The target is a tetratricopeptide repeat protein from an Armatimonadota bacterium: MGAQPAREEMDARYARGVELRINGQYDEAIQILDSILEADPGHVQARHEKALALCYSGLFDESIAEFERVREEAPDFLQARNNLGLTYAMLGMNDEAKAEFQFVLARDPNNEVALKNIVYFQ

The starting binder is a nanobody: EVQLVESGGGLVQPGGSLRLSCTASGMISDGQFMGWYRQAPGNQRELAATILGSGRKIYADSVKGRFTISRDKNTVYLQMNSLKPEDTAVYYCHLLVPIREDELLLYWGQGTQVTVSS

A model of the two together, with the target as the first chain:
Amino acid sequence: MGAQPAREEMDARYARGVELRINGQYDEAIQILDSILEADPGHVQARHEKALALCYSGLFDESIAEFERVREEAPDFLQARNNLGLTYAMLGMNDEAKAEFQFVLARDPNNEVALKNIVYFQ
Amino acid sequence: EVQLVESGGGLVQPGGSLRLSCTASGMISDGQFMGWYRQAPGNQRELAATILGSGRKIYADSVKGRFTISRDKNTVYLQMNSLKPEDTAVYYCHLLVPIREDELLLYWGQGTQVTVSS
């Protein structure tokens, strides 16, 4: 009973955070996603969304730190691996970017995103 | 297919100006990032200037006040004034194109050489 209302509130916050990021309201998205992560530090999806909002804000070092935590908690979350690779590439960390795209292709050889991105790293 | 066509690089004396342009072609919505990175010999690529999906402009500290980025739909421009020898680099147009809400494809240009001769 009590757990269900709290989960519904967290799910609503998550959906709002995603909407804010998609609409380009990155600071607001990060604030609401941080409230989720304060209550549940292992909320992988919220951390992934925070990393995206940071990346789109141009805060690349902070974004990488959050994506790397997503990788630690969910190493086979291939979408997050592609996004981490893109963020490494924005900083010119080309070896790190290539390694992420190669990891994705080892798991999903037909991954369209990884196939297209890796061409820029030989 | 998305293609990036860069122009405007060249040789210039210190204190001079150059204007880079890059046009993206293909089926493009507004990109999340359109901008310019640069790579001097022996260095990693670094941000020079970019326009985010929000319209916000980001400049590297080393170019603030001297470089101005602008965008007109699928074309991004970099006006480079008061050029210094340390601005010598290959300048790469960069574009991130959304294909899903949280998936992007990265495109880089072939690069255009800017040489500031001391």

The site is a largely helical surface, where the target's Tyr56, Phe60, Leu86 and Met90 offer hydrophobic contact beside the polar Gln79 and Asn83. The nanobody, numbered sequentially rather than by an antibody scheme, meets it with all three CDRs and some framework. Every structure and outcome here is computed, not measured.

## Mutant 1: E103D and L106E

Carrying E103D and L106E, the complex is predicted to be less stable than the starting one. In CDR3, Glu103 originally rests against the target's Gln79 and Val113, and Leu106 against its Leu86. The mutant has no reliable pose to inspect. A charge beside Leu86 may be costly, but either replacement could be responsible.

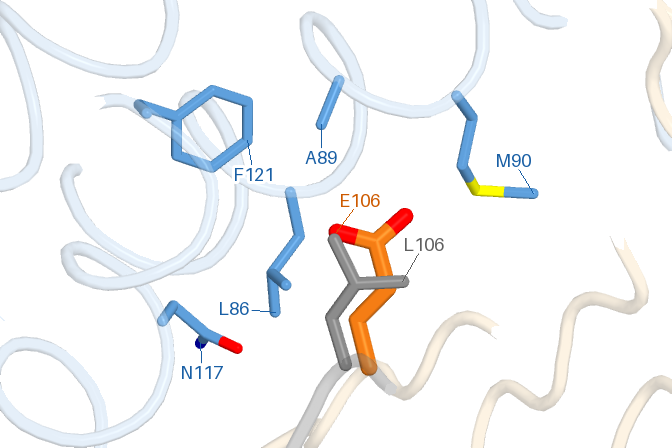
L106E near the target's Leu86 and Met90, with the old side chain gray, the new one orange and target residues blue. Throughout, dashed lines are the polar contacts of just the one model drawn; a bond that most other predictions lack is treated as absent in the text.

## Mutant 2: D102S

Incorporating D102S is expected to boost affinity. Asp102 in CDR3 hydrogen-bonds to the target's Gln79, whereas serine bonds to its Arg21 and Glu49, keeping a backbone bond to its Asn83. A small neutral hydroxyl probably suits this mixed-charge spot better than a carboxylate. The whole pose also shifts, so the gain may not be purely local. D102S carries forward.

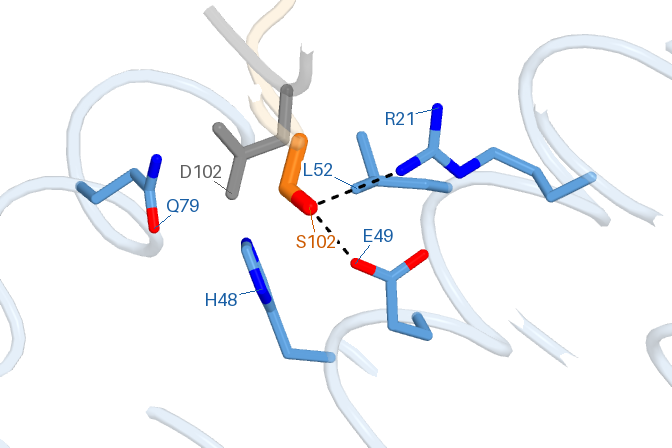
D102S with the target's Arg21, Glu49 and Gln79.

## Mutant 3: E103K and L104D

Together, E103K and L104D bring a large predicted loss in binding. The binder's Leu104 nestles among the target's Leu52, Cys55, Tyr56, Asn83 and Leu86. Aspartate keeps only Tyr56, adding a hydrogen bond to it, while Lys103 loosens the contact with the target's Gln79. The emptied hydrophobic pocket is the likelier cause, though neither replacement is tested alone.

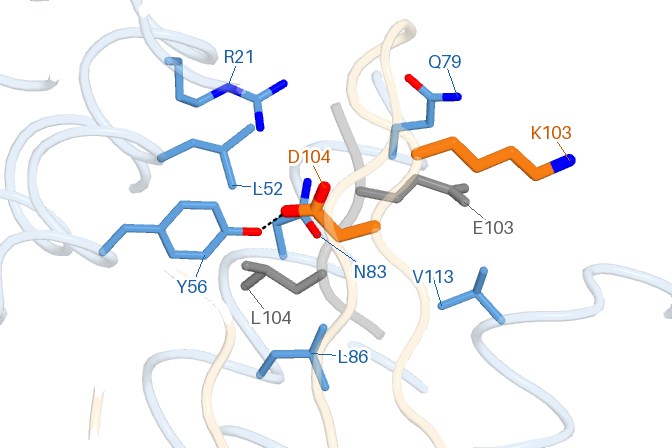
E103K and L104D with the target's Leu52, Tyr56, Gln79 and Leu86.

## Mutant 4: F33I

As a variant of the best design so far, F33I is predicted to bind more strongly. In CDR1, Phe33 touches the target's Cys55, Tyr56, Phe60 and Met90, while isoleucine retains only Tyr56. The contacts don't explain the gain, though a smaller side chain may relieve crowding. F33I is kept.

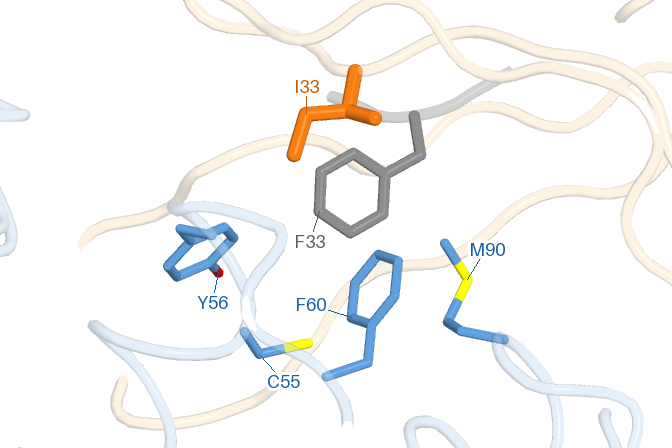
F33I with the target's Cys55, Tyr56, Phe60 and Met90.

## Mutant 5: L52T

With L52T, the modelled complex is more stable than the best design so far. This CDR2 position moves from the target's Gly58 to its Phe60. The binder's Ile33 now also reaches the target's Cys55 and Phe60, and framework Tyr37 trades the target's Met90 for a hydrogen bond to its Asn94. The shorter threonine may let neighboring residues settle, and it stays.

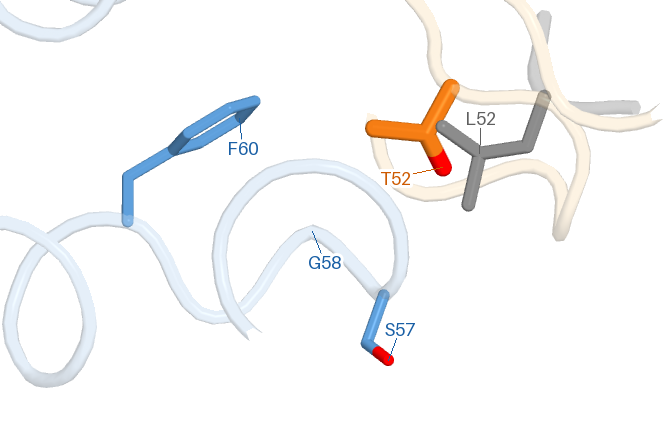
L52T with the target's Gly58 and Phe60.

## Mutant 6: I33Y

Introducing I33Y is expected to reduce affinity sharply. Tyrosine keeps the target's Phe60 and picks up its Met90, but gives up its Cys55 and Tyr56. The binder's Tyr37 also loses the target's Asn94 and Phe121. Taken with F33I, this suggests that an aromatic ring is too bulky here.

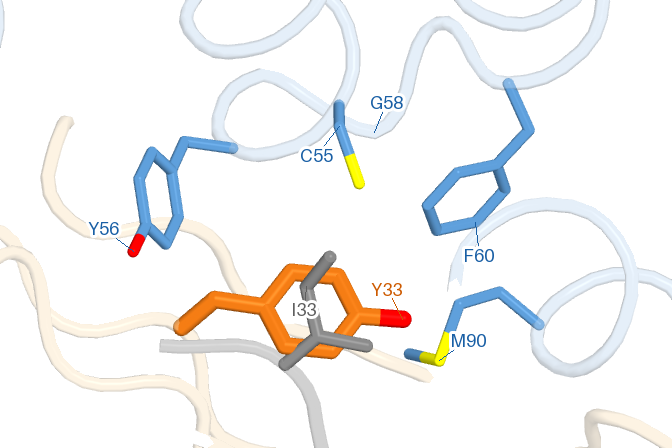
I33Y with the target's Cys55, Tyr56, Phe60 and Met90.

## Mutant 7: Y107L

Y107L makes no real difference to predicted binding. Both side chains at this CDR3 position only graze the target's Lys116, so there is presumably little to gain or lose. Tyr107 remains.

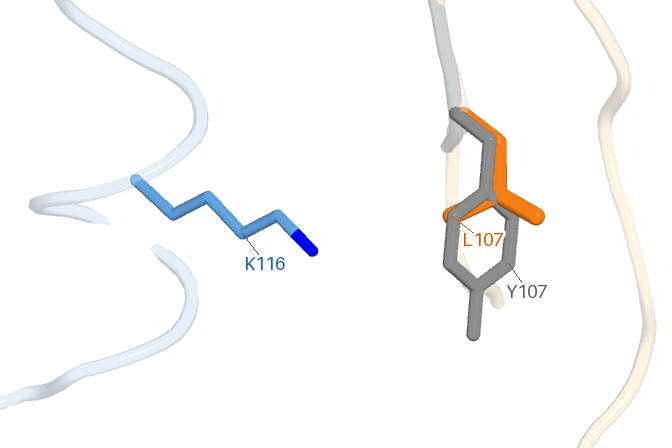
Y107L with the target's Lys116.

## Mutant 8: R100L and E101H

The variant with R100L and E101H is computed to bind about as well as the best design so far. In CDR3, Leu100 gives up arginine's salt bridge to the target's Glu19 and most of its contact with Ile22. His101 preserves a backbone hydrogen bond to the target's Gln79. The salt bridge looks dispensable, unless histidine compensates. Neither replacement is kept.

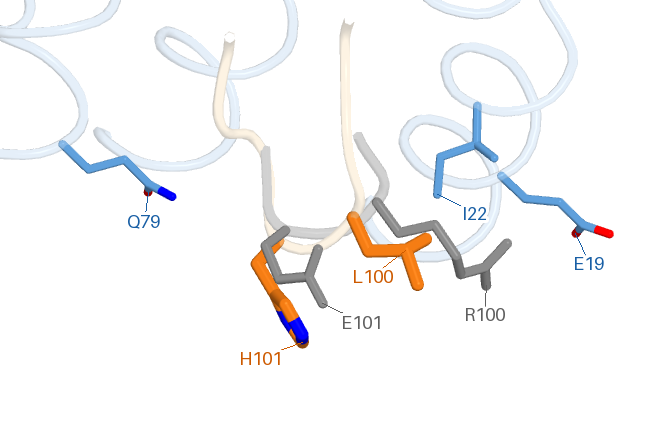
R100L and E101H with the target's Glu19, Ile22 and Gln79.

## Mutant 9: T50P

Carrying T50P, the complex is predicted to be less stable. Thr50 in CDR2 hydrogen-bonds to the backbone of the target's Met90, while proline makes no lasting contact. The binder's Tyr37 takes over bonding to Met90 but lets go of the target's Asn94. Losing the hydroxyl probably hurts, and proline may also distort the strand.

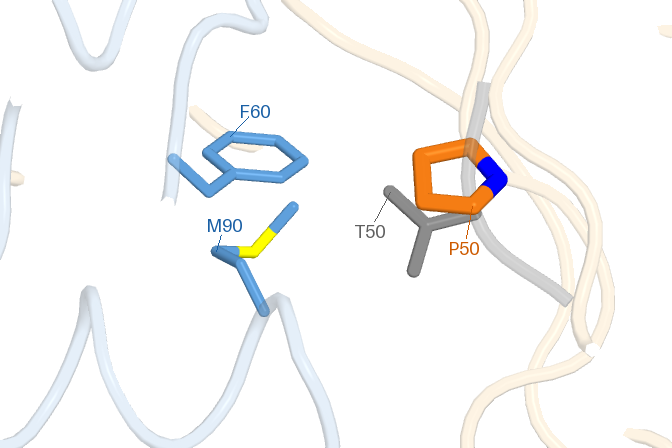
T50P with the target's Phe60 and Met90.

## Mutant 10: S54A

Incorporating S54A is not expected to alter affinity. Ser54 in CDR2 only brushes the target's Ser57, and alanine has no consistent partner. The hydroxyl seems to contribute little, and the design stays as it was.

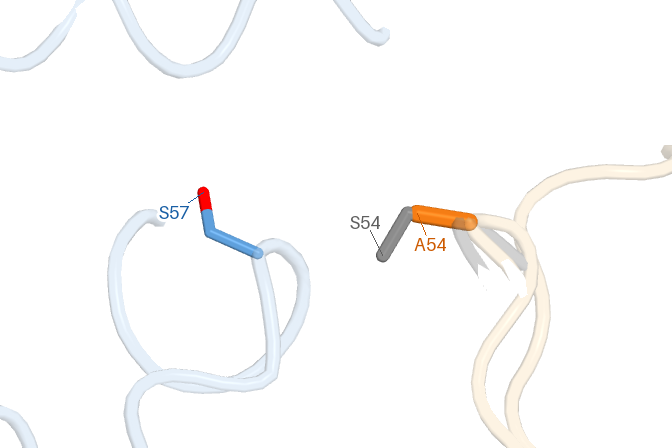
S54A with the target's Ser57.

## Mutant 11: R56M

For R56M, the predicted effect on complex formation is negligible. Arg56 in CDR2 lies against the target's Gly58 and hydrogen-bonds to its backbone. Methionine keeps the packing without the bond, which suggests that this bond adds little. Arg56 is retained.

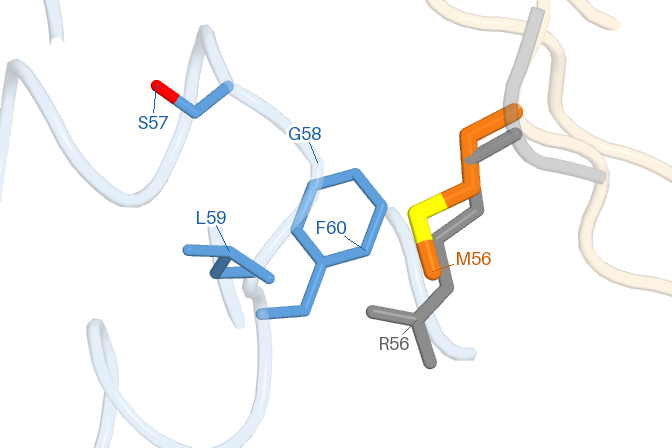
R56M with the target's Gly58 and neighboring residues.

## Mutant 12: P98D and E103Q

With P98D and E103Q, the nanobody is a stronger predicted binder than the best design so far. In CDR3, Asp98 keeps proline's contact with the target's Tyr56, adds a backbone hydrogen bond to it and forms a salt bridge with the target's Arg21. Where Glu103 made only glancing contacts, glutamine hydrogen-bonds to the target's Asn83 and sits against its Val113. Either or both could account for the gain, and both carry forward.

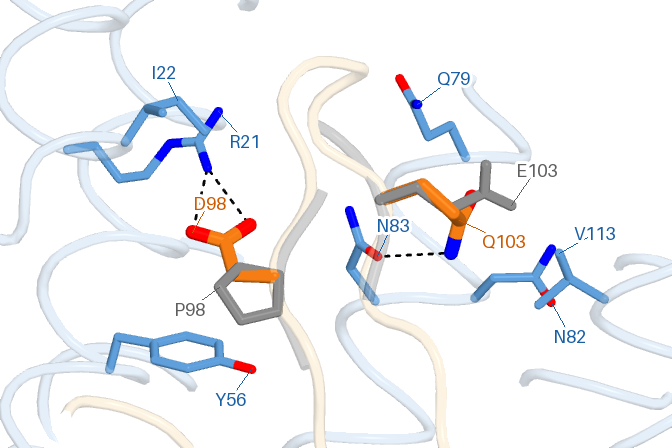
P98D and E103Q with the target's Arg21, Tyr56, Asn83 and Val113.

## Mutant 13: L106K

With L106K, the modelled complex is far less stable. The binder's Leu106 contacts the target's Leu86 and Phe121. Lysine keeps Leu86 and gains a backbone hydrogen bond to the target's Lys116, but loses Phe121. This hydrophobic patch seems to tolerate charge poorly, which would also fit the earlier mutant containing L106E.

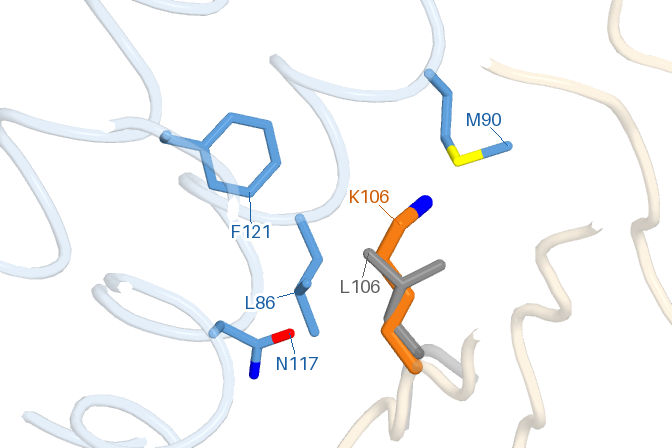
L106K with the target's Leu86, Met90 and Phe121.

## Mutant 14: I33V

Introducing I33V is expected to leave affinity about the same. Valine holds on to the target's Tyr56 and Phe60 and exchanges its Cys55 for Met90. Either compact, branched side chain apparently fits, and Ile33 stays.

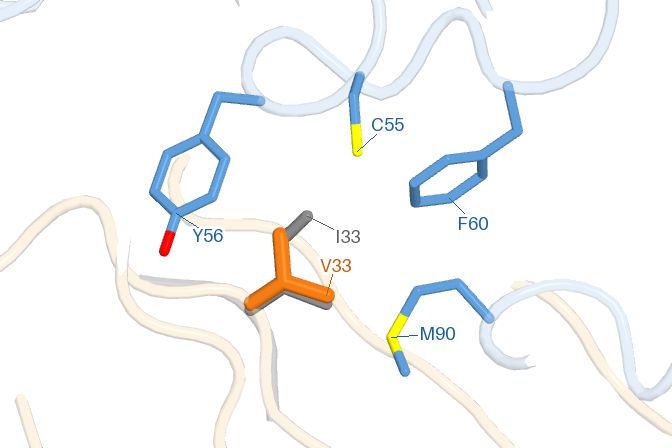
I33V with the target's Cys55, Tyr56, Phe60 and Met90.

## Mutant 15: S102F

S102F comes out as a loss in predicted binding. Phenylalanine leans on the target's Val18 and Glu49, but gives up serine's hydrogen bonds to its Arg21 and Glu49 and a backbone bond to its Gln79. The binder's Arg100 also loses its salt bridge. The new packing apparently cannot replace this polar network.

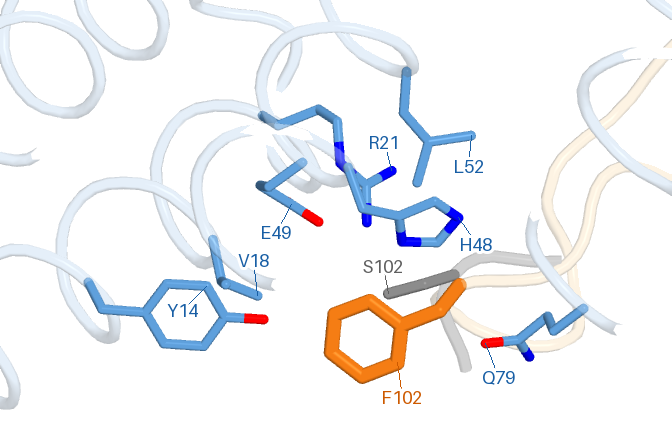
S102F with the target's Val18, Arg21, Glu49 and Gln79.

## Mutant 16: L104F

As a variant of the best design so far, L104F is predicted to bind about equally well. Phenylalanine keeps leucine's contacts with the target's Leu52, Asn83 and Leu86 and also reaches its Cys55, Tyr56 and Phe67. The pocket seems to accept a larger hydrophobic group without rewarding it, so Leu104 stays.

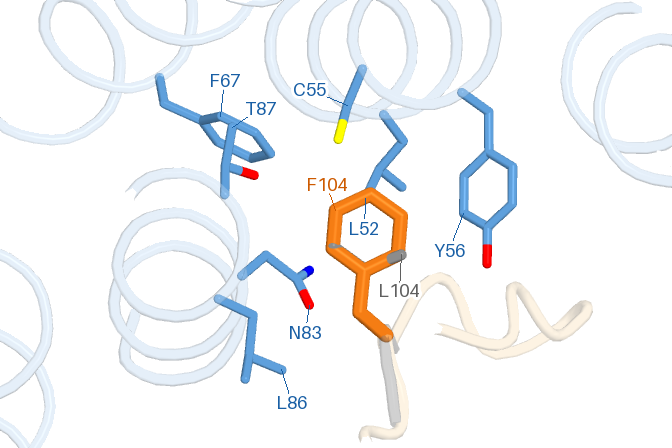
L104F with the target's Leu52, Cys55, Tyr56, Phe67 and Leu86.

## What this target wants

The best design overall is mutant 12, which carries F33I, L52T, P98D, D102S and E103Q and is predicted to bind far better than the starting nanobody: EVQLVESGGGLVQPGGSLRLSCTASGMISDGQIMGWYRQAPGNQRELAATITGSGRKIYADSVKGRFTISRDKNTVYLQMNSLKPEDTAVYYCHLLVDIRESQLLLYWGQGTQVTVSS

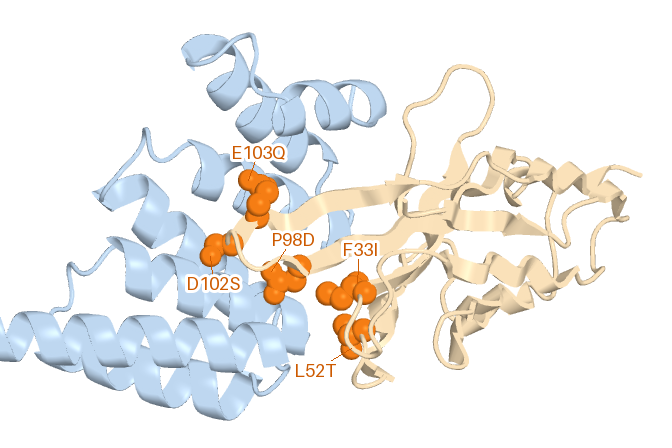
The final complex, with the target pale blue, the binder pale orange and side chains that differ from the start as orange spheres.

The predictions favor hydrophobic CDR3 residues facing the target's Leu86: leucine or phenylalanine at binder position 104, and leucine at 106. Against the target's Tyr56 and Phe60, they favor isoleucine or valine at binder position 33, supported by threonine at 52, with Thr50 bonding to the backbone of the target's Met90.

Around the target's Arg21, Glu49 and Asn83, they favor well-matched polar groups: serine at binder position 102, plus Asp98 and Gln103, which are supported only as a pair. Binder positions 54, 56 and 107 appear tolerant, as do 100 and 101 when changed together.

The models argue against aromatic rings at binder positions 33 and 102, proline at 50, and charge at 106 and probably 104. Extra contacts alone do not guarantee better predicted binding.